# Side-chain substitutions at an antibody interface with a DUF3887 protein

The target is a DUF3887 domain-containing protein from an unclassified Geomicrobium.

Target sequence: MKHWVLIGIVTSLLLTGCQEQGSVNLSEAERFIDRMQSGEFKEAAEQISVDLKAHISPELIEDAWVTANERYGNVLQYDYVNTKFEDGFETIYFHGTVTDMQRLVSVSFNEQDDVIGFHFTHEE

Starting antibody Fv (heavy chain H: and light chain L:, each numbered sequentially; target residues take no prefix): VH: EVQLVESGGGLVQPGRSLTLSCGASGFTFILSNMHWVRQAPGKGLEWVSGISSVIQTKGYADSVKGRFIISRDNAKNSLYLHMRSLTAEDTALYYCAKELYPFFVSGFELAYWGQGTLVTVSS VL: QSVLTQPPSVSAAPGQKVAISCSGSTSNIRVHEVSWYQQFPGTAPKLLLYDNSKRPSGIPDRFSGSKSGTSATLGITGLQTGDEAVYFCSTPEYPGFKVLFGGGTKLTVL

This is the structural model for those sequences.
Amino acid sequence: MKHWVLIGIVTSLLLTGCQEQGSVNLSEAERFIDRMQSGEFKEAAEQISVDLKAHISPELIEDAWVTANERYGNVLQYDYVNTKFEDGFETIYFHGTVTDMQRLVSVSFNEQDDVIGFHFTHEE
Amino acid sequence: EVQLVESGGGLVQPGRSLTLSCGASGFTFILSNMHWVRQAPGKGLEWVSGISSVIQTKGYADSVKGRFIISRDNAKNSLYLHMRSLTAEDTALYYCAKELYPFFVSGFELAYWGQGTLVTVSS
Amino acid sequence: QSVLTQPPSVSAAPGQKVAISCSGSTSNIRVHEVSWYQQFPGTAPKLLLYDNSKRPSGIPDRFSGSKSGTSATLGITGLQTGDEAVYFCSTPEYPGFKVLFGGGTKLTVL
């Protein structure tokens, strides 16, 4: 499992010339956030890995999004920050512009390029 | 209803190892962030370790880092704490705890607690 | 290395009010939400407040919370003898994945 992460990173860096360096799922991460912001929770749920979909309904995703926005403020805009590869997972970080502050928003992907995580956190 | 049942505590000699288990039921375990918190006799609470749901990101208190390993088995709805190189300072009641929010939201609010399992490290 | 500091004890008469402080730093309370736990002798801790001031179901509104700067406060009004317990604050430590508890405050209702 861990070895395929390293292979993915090297391949992406060599093949992408003038594009998002080291990011495999940037467009999918942006799509996921856009769907969440637009209330398209059914569509966002379709991006989630098959194994997790059995436990996650669109209603659960909606509740999580509402809870996160109540807790951290509404995400008005977001800008790419960086991408980390760790233990076979790709995590893509954004600055989310909320009310009077910025927060980090992240979307994480497995080796099959499915969403397996979404988090709000304080900027480090 | 959420239930967390710790086991594996007991009397051990300094320098030895011990593995604690926490059996979970009444919620979707794979979606929950889980923690170990300990309390020495007559003392306050000390966070020991945590593990996130899907990605399994692991955190450790400085006092146990390098000696303790947290893990989970989602097929068995079980949380573990493998403790090595135990000392008298590790003597405590060890609680298993579940965060309030599942998946996506991590606030570190420990809404559900087990009864604890006692670990005594003594010669 | 960071510590959440609480007074070791507080006391007041039935019907009065108390405030229990929790002092932290810019790496914890300032940037994270605070939770509070109530622990009676011989029992597991119970979540009393979360997200600085929110009450779980079953917690009466005479328990309140606030946060300002690097400090948090638990307020209890209309004190009852059944409120005698140890109260702990908790919040994450930035950066990384670490959680702090305060040392606990023993409330005595005289």
């Amino acid at each position: 499992m861990k070895h395929w992460v390293l292979i993915g990173i090297v391949t992406s860096l060599l093949l992408t010339g003038c594009q998002e360096q080291g990011s495999v799922n940037l467009s999918e991460a942006e799509r996921f956030i856009d769907r969440m912001q637009s209330g398209e929770f059914k569509e966002a749920a379709e991006q989630i890995s098959v194994d997790l979909k059995a436990h996650i309904s669109p209603e659960l995703i909606e509740d999580a999004w509402v809870t996160a926005n109540e807790r951290y403020g509404n995400v008005l805009q977001y800008d790419y920050v960086n991408t980390k590869f760790e233990d076979g997972f790709e995590t893509i970080y954004f600055h989310g512009t909320v009310t009077d502050m910025q927060r980090l928003v992240s979307v994480s992907f497995n080796e099959q390029d499915d969403v397996i995580g979404f988090h709000f956190t304080h900027e480090e | 209803e959420v239930q967390l049942v710790e086991s594996g505590g007991g009397l051990v000699q300094p320098g030895r190892s011990l593995t604690l288990s926490c059996g979970a039921s009444g919620f979707t375990f794979i979606l929950s962030n889980m923690h170990w918190v300990r309390q020495a006799p007559g003392k306050g609470l000390e966070w020991v370790s945590g593990i996130s749901s899907v990605i399994q990101t692991k955190g450790y208190a400085d006092s146990v880092k390098g000696r303790f390993i947290i893990s989970r088995d989602n097929a068995k709805n079980s949380l573990y704490l493998h403790m090595r190189s135990l000392t008298a300072e590790d003597t405590a009641l060890y609680y298993c705890a579940k965060e309030l929010y599942p998946f996506f939201v991590s606030g570190f609010e420990l809404a559900y607690w087990g009864q604890g399992t006692l670990v005594t490290v003594s010669s | 290395q960071s510590v959440l500091t609480q007074p070791p004890s507080v006391s007041a008469a039935p019907g009065q009010k108390v405030a229990i402080s929790c002092s932290g730093s810019t790496s914890n309370i300032r940037v994270h939400e605070v939770s509070w736990y109530q622990q009676f002798p011989g029992t597991a801790p119970k979540l009393l407040l979360y997200d600085n001031s929110k009450r779980p179901s079953g917690i009466p509104d005479r328990f309140s919370g606030s946060k300002s700067g690097t400090s948090a406060t638990l307020g209890i009004t209309g004190l009852q003898t059944g409120d005698e317990a140890v109260y702990f604050c908790s919040t994450p430590e930035y950066p990384g994945f670490k959680v702090l508890f305060g040392g606990g405050t023993k409330l005595t209702v005289l």

All structures and outcomes described here are computational predictions about the interface, not measurements.

## The third heavy-chain loop and the light chain

The first step changes H: serine 106 to valine and H: glutamate 109 to tyrosine, and computed binding goes down. H:Ser106 only grazes Tyr72 and His119, whereas H:Glu109 forms a salt bridge with Arg71. The variant cannot be placed reliably on the target, so loss of that charge pair is only a plausible cause. The starting design remains the baseline.

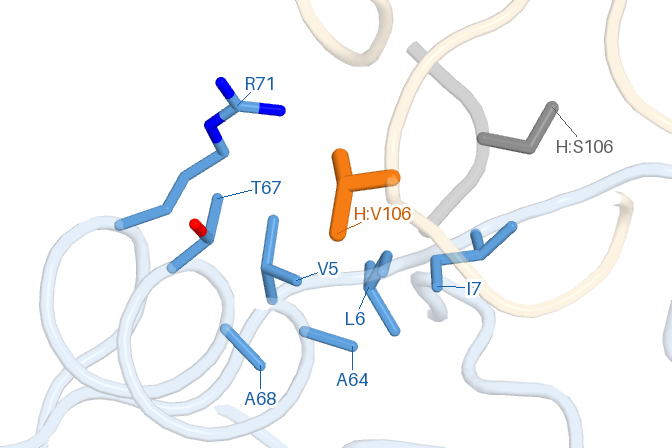
H: serine 106 to valine near Ala64, Thr67, Ala68 and Arg71, with the old side chain gray, the new one orange and target residues blue. Throughout, dashed lines are the polar contacts of just the one model drawn; the text follows the consensus of the predictions, so the two can differ.

Changing H: glycine 107 to arginine and L: valine 31 to isoleucine makes the design less likely to bind, by the model. The original residues lightly touch Arg71 and His122, respectively. No dependable structure emerges, but a bulky cation may sit poorly beside the positive Arg71. Neither substitution is kept.

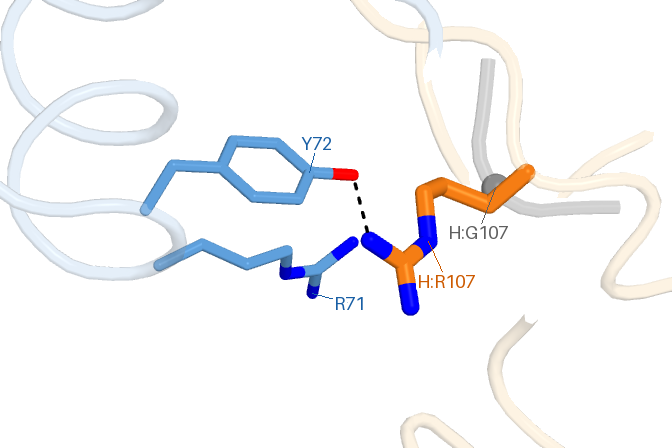
H: glycine 107 to arginine, beside Arg71 and Tyr72.

The next step pairs H: phenylalanine 104 to serine with L: valine 31 to isoleucine, and computed binding holds about level. H:Phe104 lies against Phe32, Ile61, Ala64 and Phe118, of which serine retains only Phe118. L:Ile31 reaches Glu124, H:Tyr101 gains Arg71, H:Phe103 exchanges Ile116 for Phe118, and H:Thr28 leaves His55. The gains may offset the missing ring, and the baseline stands.

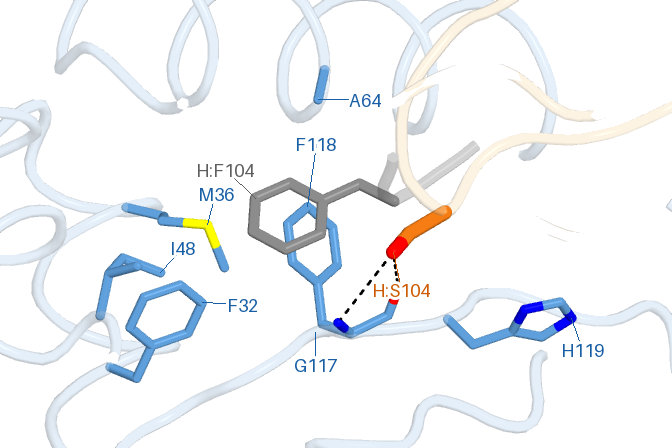
H: phenylalanine 104 to serine, among Phe32, Met36, Ala64 and Phe118.

With L: aspartate 51 to threonine and L: tyrosine 94 to phenylalanine, the design is about as likely to bind, by the model. Threonine replaces the salt bridge to Arg71 with a hydrogen bond, while phenylalanine gives up the tyrosine's contacts with Glu123 and Glu124. Neither original interaction appears essential here, although the pair is not adopted.

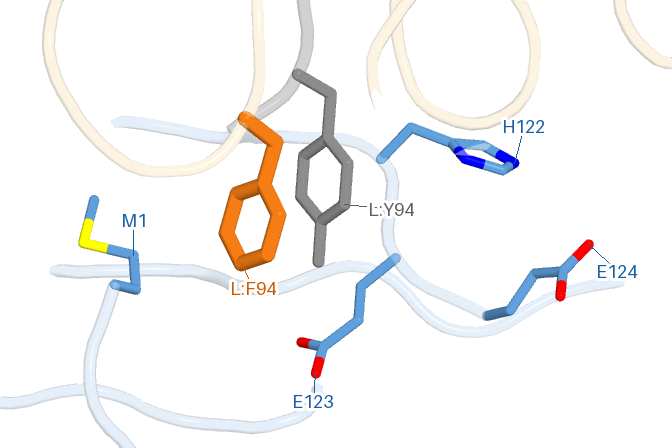
L: tyrosine 94 to phenylalanine, near His122, Glu123 and Glu124.

## The nonpolar surface and its polar margins

Computed binding falls sharply when H: leucine 31 to phenylalanine, H: phenylalanine 104 to methionine and L: aspartate 51 to glycine are combined. These substitutions enlarge a residue resting on His55 and Ile56, remove the ring beside Phe118 and delete a charge partner of Arg71. Without a trustworthy structure, their effects remain unresolved, and all are discarded.

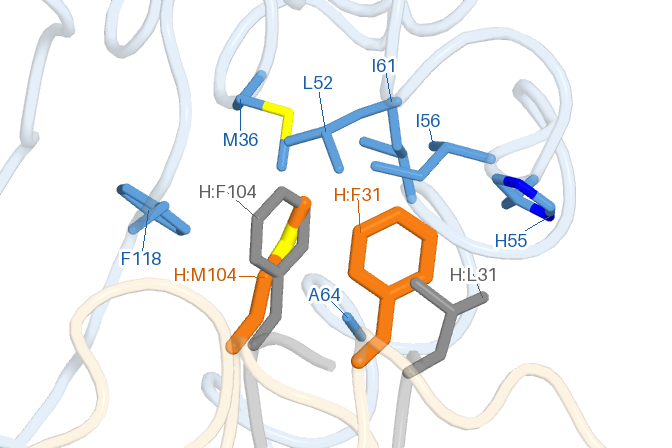
H: phenylalanine 104 to methionine and H: leucine 31 to phenylalanine, with His55, Ile56, Ile61 and Phe118.

Substituting H: valine 54 to threonine and L: aspartate 51 to glutamate leaves computed binding essentially unchanged. Threonine stays against Leu52 and trades packing with Ile116 for a hydrogen bond to its backbone. Glutamate preserves the salt bridge to Arg71. Both exchanges are conservative, and the baseline stays as it is.

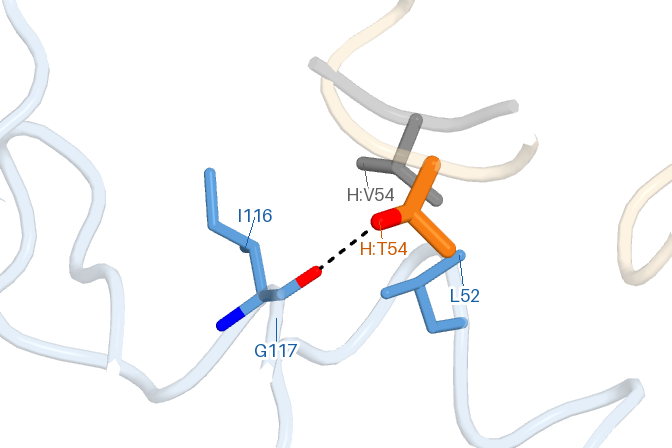
H: valine 54 to threonine, beside Leu52, Ile116 and Gly117.

The following step, H: valine 105 to isoleucine with H: serine 106 to aspartate, raises computed binding. Where valine meets Ala64 and Thr67, isoleucine meets Ala68 on the same helix. Aspartate turns a glancing contact with His119 into a hydrogen bond, a role suited to its carboxylate. Either change could account for the gain, and both enter the baseline.

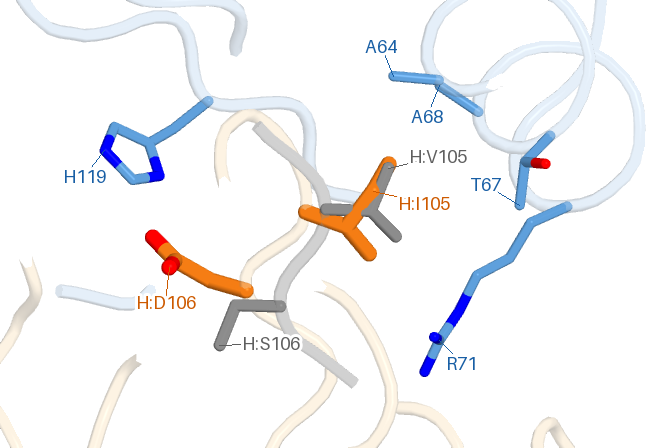
H: valine 105 to isoleucine and H: serine 106 to aspartate, with Ala64, Thr67, Ala68 and His119.

Together, H: isoleucine 55 to lysine, H: phenylalanine 103 to leucine and L: valine 31 to isoleucine make the design far more likely to bind, by the model. Lysine keeps the contact with Phe89, adds Ile116 and forms hydrogen bonds with Thr91 and Ser108, as befits a long hydrocarbon chain with a polar tip. Leucine retains Ile56 but leaves Ile116 and Gly117 for the helical Leu60 and Ala64. L:Ile31 makes a backbone hydrogen bond to His122.

The antibody also shifts, bringing H:Phe104 against Trp65 and L:Glu33 into a salt bridge with Arg103. The benefit may come from this overall refitting and cannot be assigned to one substitution. All three are carried forward.

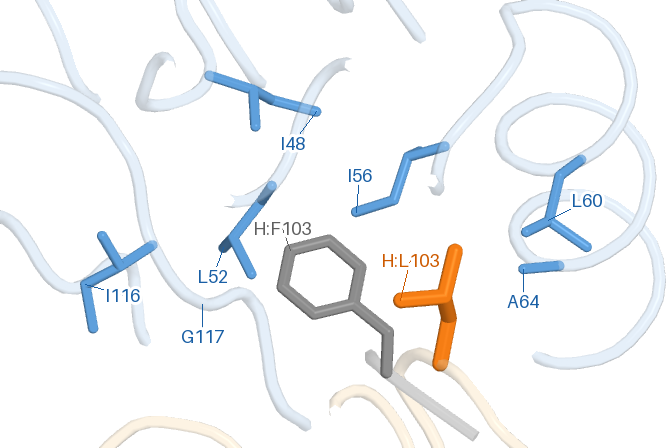
H: phenylalanine 103 to leucine, among Ile56, Leu60, Ala64, Ile116 and Gly117.

## His119 and the helix bearing Thr67

Changing H: tyrosine 101 to isoleucine and H: aspartate 106 to glutamine sends computed binding steeply down. In the baseline, the tyrosine rests on Thr67 and the aspartate bonds to His119. Losing the ring or lengthening and neutralizing the acid could disturb these contacts, but the variant's placement is uncertain. The pair is dropped.

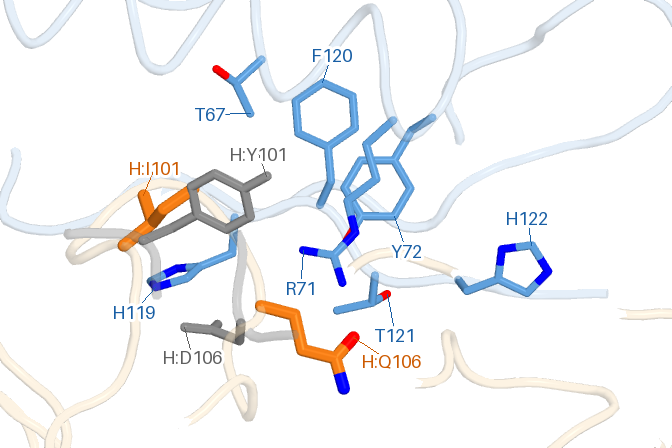
H: aspartate 106 to glutamine and H: tyrosine 101 to isoleucine, with Thr67, Arg71, Tyr72 and His119.

When H: aspartate 106 to glutamine accompanies H: isoleucine 30 to threonine and L: tyrosine 94 to tryptophan, the design is much less likely to bind, by the model. H:Ile30 normally covers Leu52 and His55, and L:Tyr94 lies against Glu124 and bonds to its backbone. No reliable complex results, and nothing is retained. Glutamine, shared with the previous step, is a reasonable suspect, though it is never tested alone.

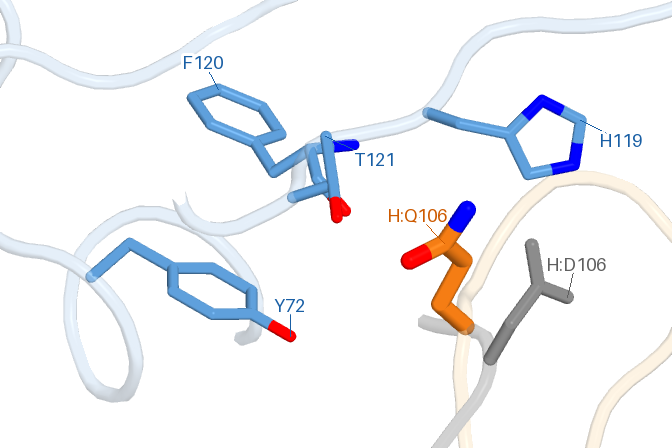
H: aspartate 106 to glutamine, near Tyr72, His119 and Phe120.

A step combining H: isoleucine 30 to tyrosine and H: isoleucine 105 to leucine lowers computed binding greatly. By now H:Ile105 fits against Thr67, Ala68, Arg71 and Tyr72. Different branching might spoil that fit, or tyrosine might crowd Leu52 and His55. The predicted structure is too uncertain to decide, and the baseline holds.

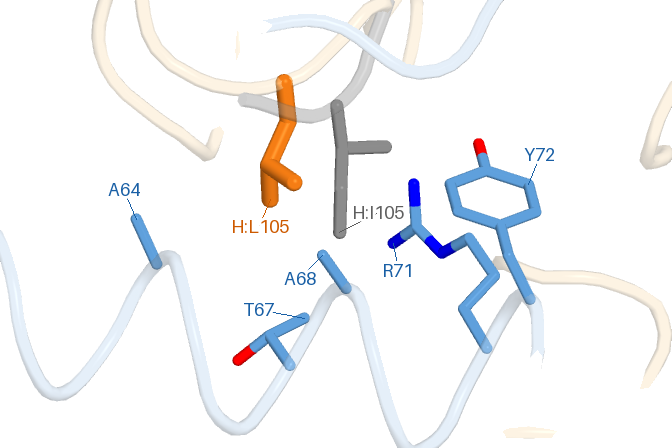
H: isoleucine 105 to leucine, beside Thr67, Ala68, Arg71 and Tyr72.

## Around His55, Arg71 and Phe118

With H: threonine 28 to aspartate and H: alanine 111 to glutamate, computed binding goes up. Aspartate keeps the threonine's packing against His55 and adds a hydrogen bond, while neither residue at H:111 makes a lasting target contact. Elsewhere, H:Leu103 gains Ile61 and L:Glu33 settles against Arg71. The new bond is the most direct explanation, although the glutamate may act indirectly. Both substitutions join the baseline.

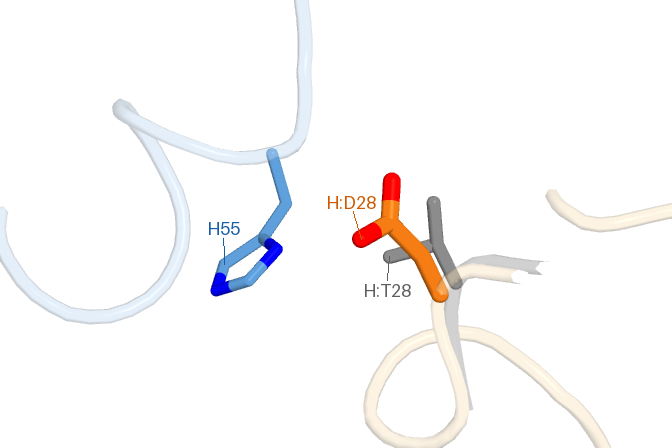
H: threonine 28 to aspartate, beside His55.

Introducing H: leucine 31 to tyrosine, H: valine 54 to glutamate and H: phenylalanine 104 to threonine makes binding far less likely, by the model. Each adds polarity against a largely nonpolar surface, and threonine is much smaller than the ring spanning Met36, Ile61, Ala64, Trp65 and Phe118. Poorer hydrophobic packing is only an inference, since no clear binding arrangement is found. The variant is set aside.

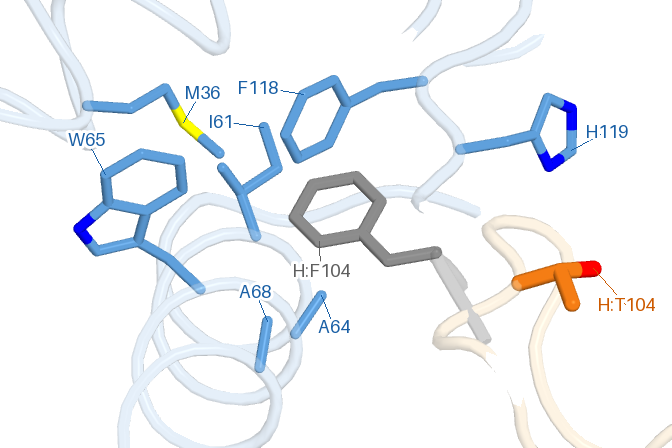
H: phenylalanine 104 to threonine, among Met36, Ile61, Ala64, Trp65 and Phe118.

After H: leucine 31 to lysine and L: glutamate 33 to phenylalanine, computed binding drops sharply. Lysine bonds to the His55 backbone and reaches Leu60 but loses Ile56. Phenylalanine lies against Arg71 and Tyr72 but forfeits the salt bridges to Arg71 and Arg103. As the antibody moves, it gains some packing elsewhere, while H:Lys55 leaves Ile116 and H:Leu103 leaves Leu60 and Ile61. The new contacts apparently fail to compensate, and neither substitution is kept.

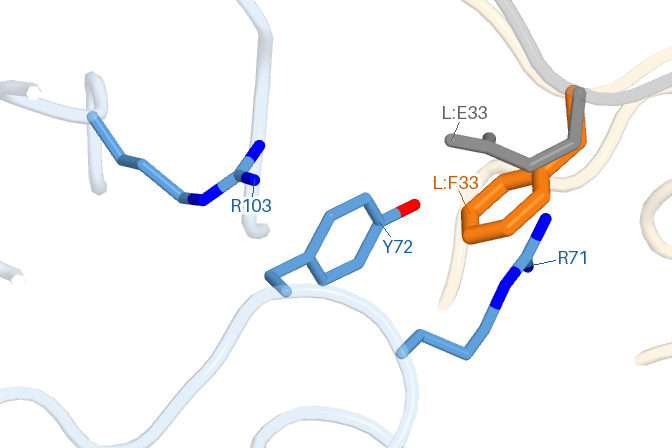
L: glutamate 33 to phenylalanine, with Arg71, Tyr72 and Arg103.

The pairing of H: leucine 31 to glycine with H: glycine 107 to serine is much less likely to bind, by the model. Serine, like the glycine it replaces, only brushes Arg71, but removing the leucine side chain ends its packing with His55 and Ile56. The antibody repositions and gains a backbone hydrogen bond between H:Phe104 and Phe120. However, H:Asp28 loses its bond to His55, and H:Lys55 loses Phe89 and Ile116. H:Leu31 may therefore help seat its neighbors, and the baseline is unchanged.

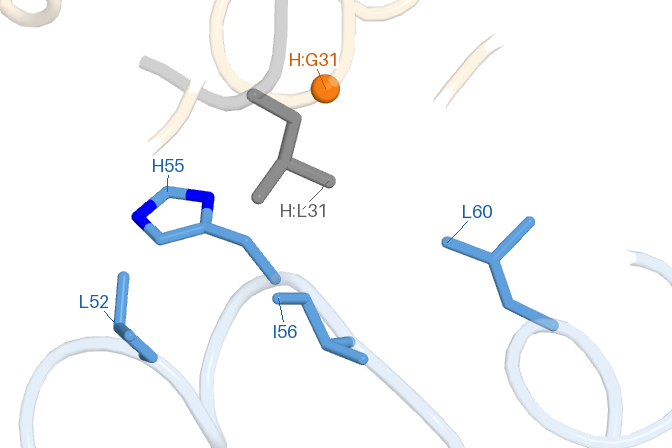
H: leucine 31 to glycine, near Leu52, His55, Ile56 and Leu60.

Changing H: aspartate 28 to histidine, H: phenylalanine 104 to histidine and H: aspartate 106 to tryptophan brings a large fall in computed binding. The step removes the carboxylates bonded to His55 and His119 and puts a more polar ring at the hydrophobic site beside Phe118. Any of these could matter, but no dependable structure distinguishes them, and none is adopted.

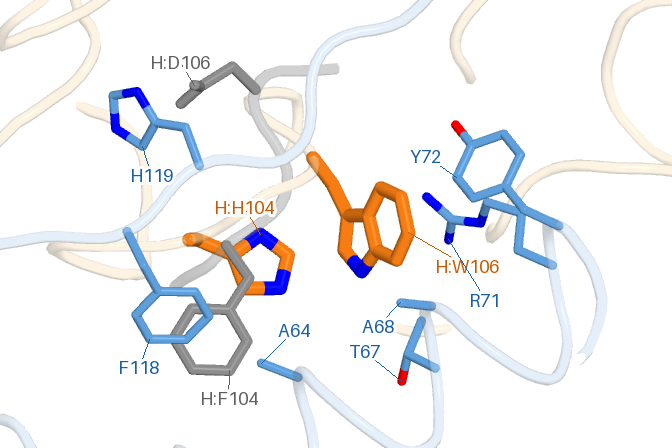
H: phenylalanine 104 to histidine and H: aspartate 106 to tryptophan, with Ala64, Tyr72, Phe118 and His119.

## The interface as a whole

The best design carries H:Asp28, H:Lys55, H:Leu103, H:Ile105, H:Asp106, H:Glu111 and L:Ile31. By the model, it is far more likely to bind than the starting antibody.

Final sequence: VH: EVQLVESGGGLVQPGRSLTLSCGASGFDFILSNMHWVRQAPGKGLEWVSGISSVKQTKGYADSVKGRFIISRDNAKNSLYLHMRSLTAEDTALYYCAKELYPLFIDGFELEYWGQGTLVTVSS VL: QSVLTQPPSVSAAPGQKVAISCSGSTSNIRIHEVSWYQQFPGTAPKLLLYDNSKRPSGIPDRFSGSKSGTSATLGITGLQTGDEAVYFCSTPEYPGFKVLFGGGTKLTVL

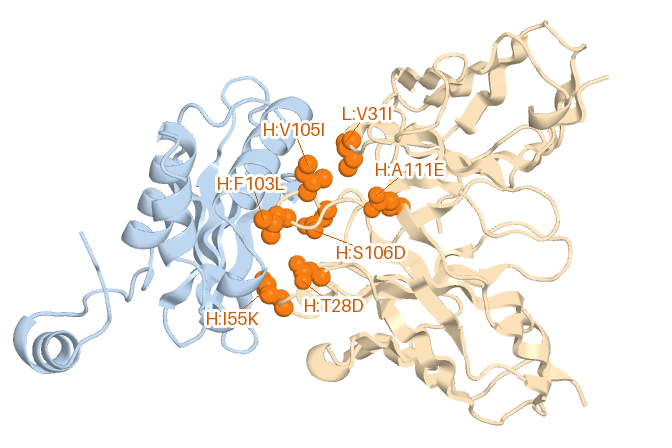
The final complex, with the target pale blue, the binder pale orange and side chains that differ from the start shown as orange spheres.

The predictions favor a hydrophobic center, with H:Leu103, H:Phe104 and H:Ile105 covering the helical surface from Leu60 to Tyr72 and reaching Phe118. Beside it, aliphatic side chains at H:30, H:31 and H:54 suit Leu52, His55, Ile56 and Ile116. Around this center, the favored partners are polar: aspartates at H:28 and H:106 for His55 and His119, lysine at H:55 for Phe89 and Thr91, and acids at H:109 and L:33 for Arg71, with the latter also serving Arg103.

There appears to be room for threonine at H:54, threonine or glutamate at L:51 and phenylalanine at L:94. Serine at H:104 is tolerated in one early combination, but every other step replacing that ring fares much worse. Because substitutions always come in groups, the cautions are provisional: the predictions weigh against replacing H:Ile30, H:Leu31 or H:Asp106, placing arginine at H:107, or exchanging the acids at H:109 and L:33 for aromatic residues.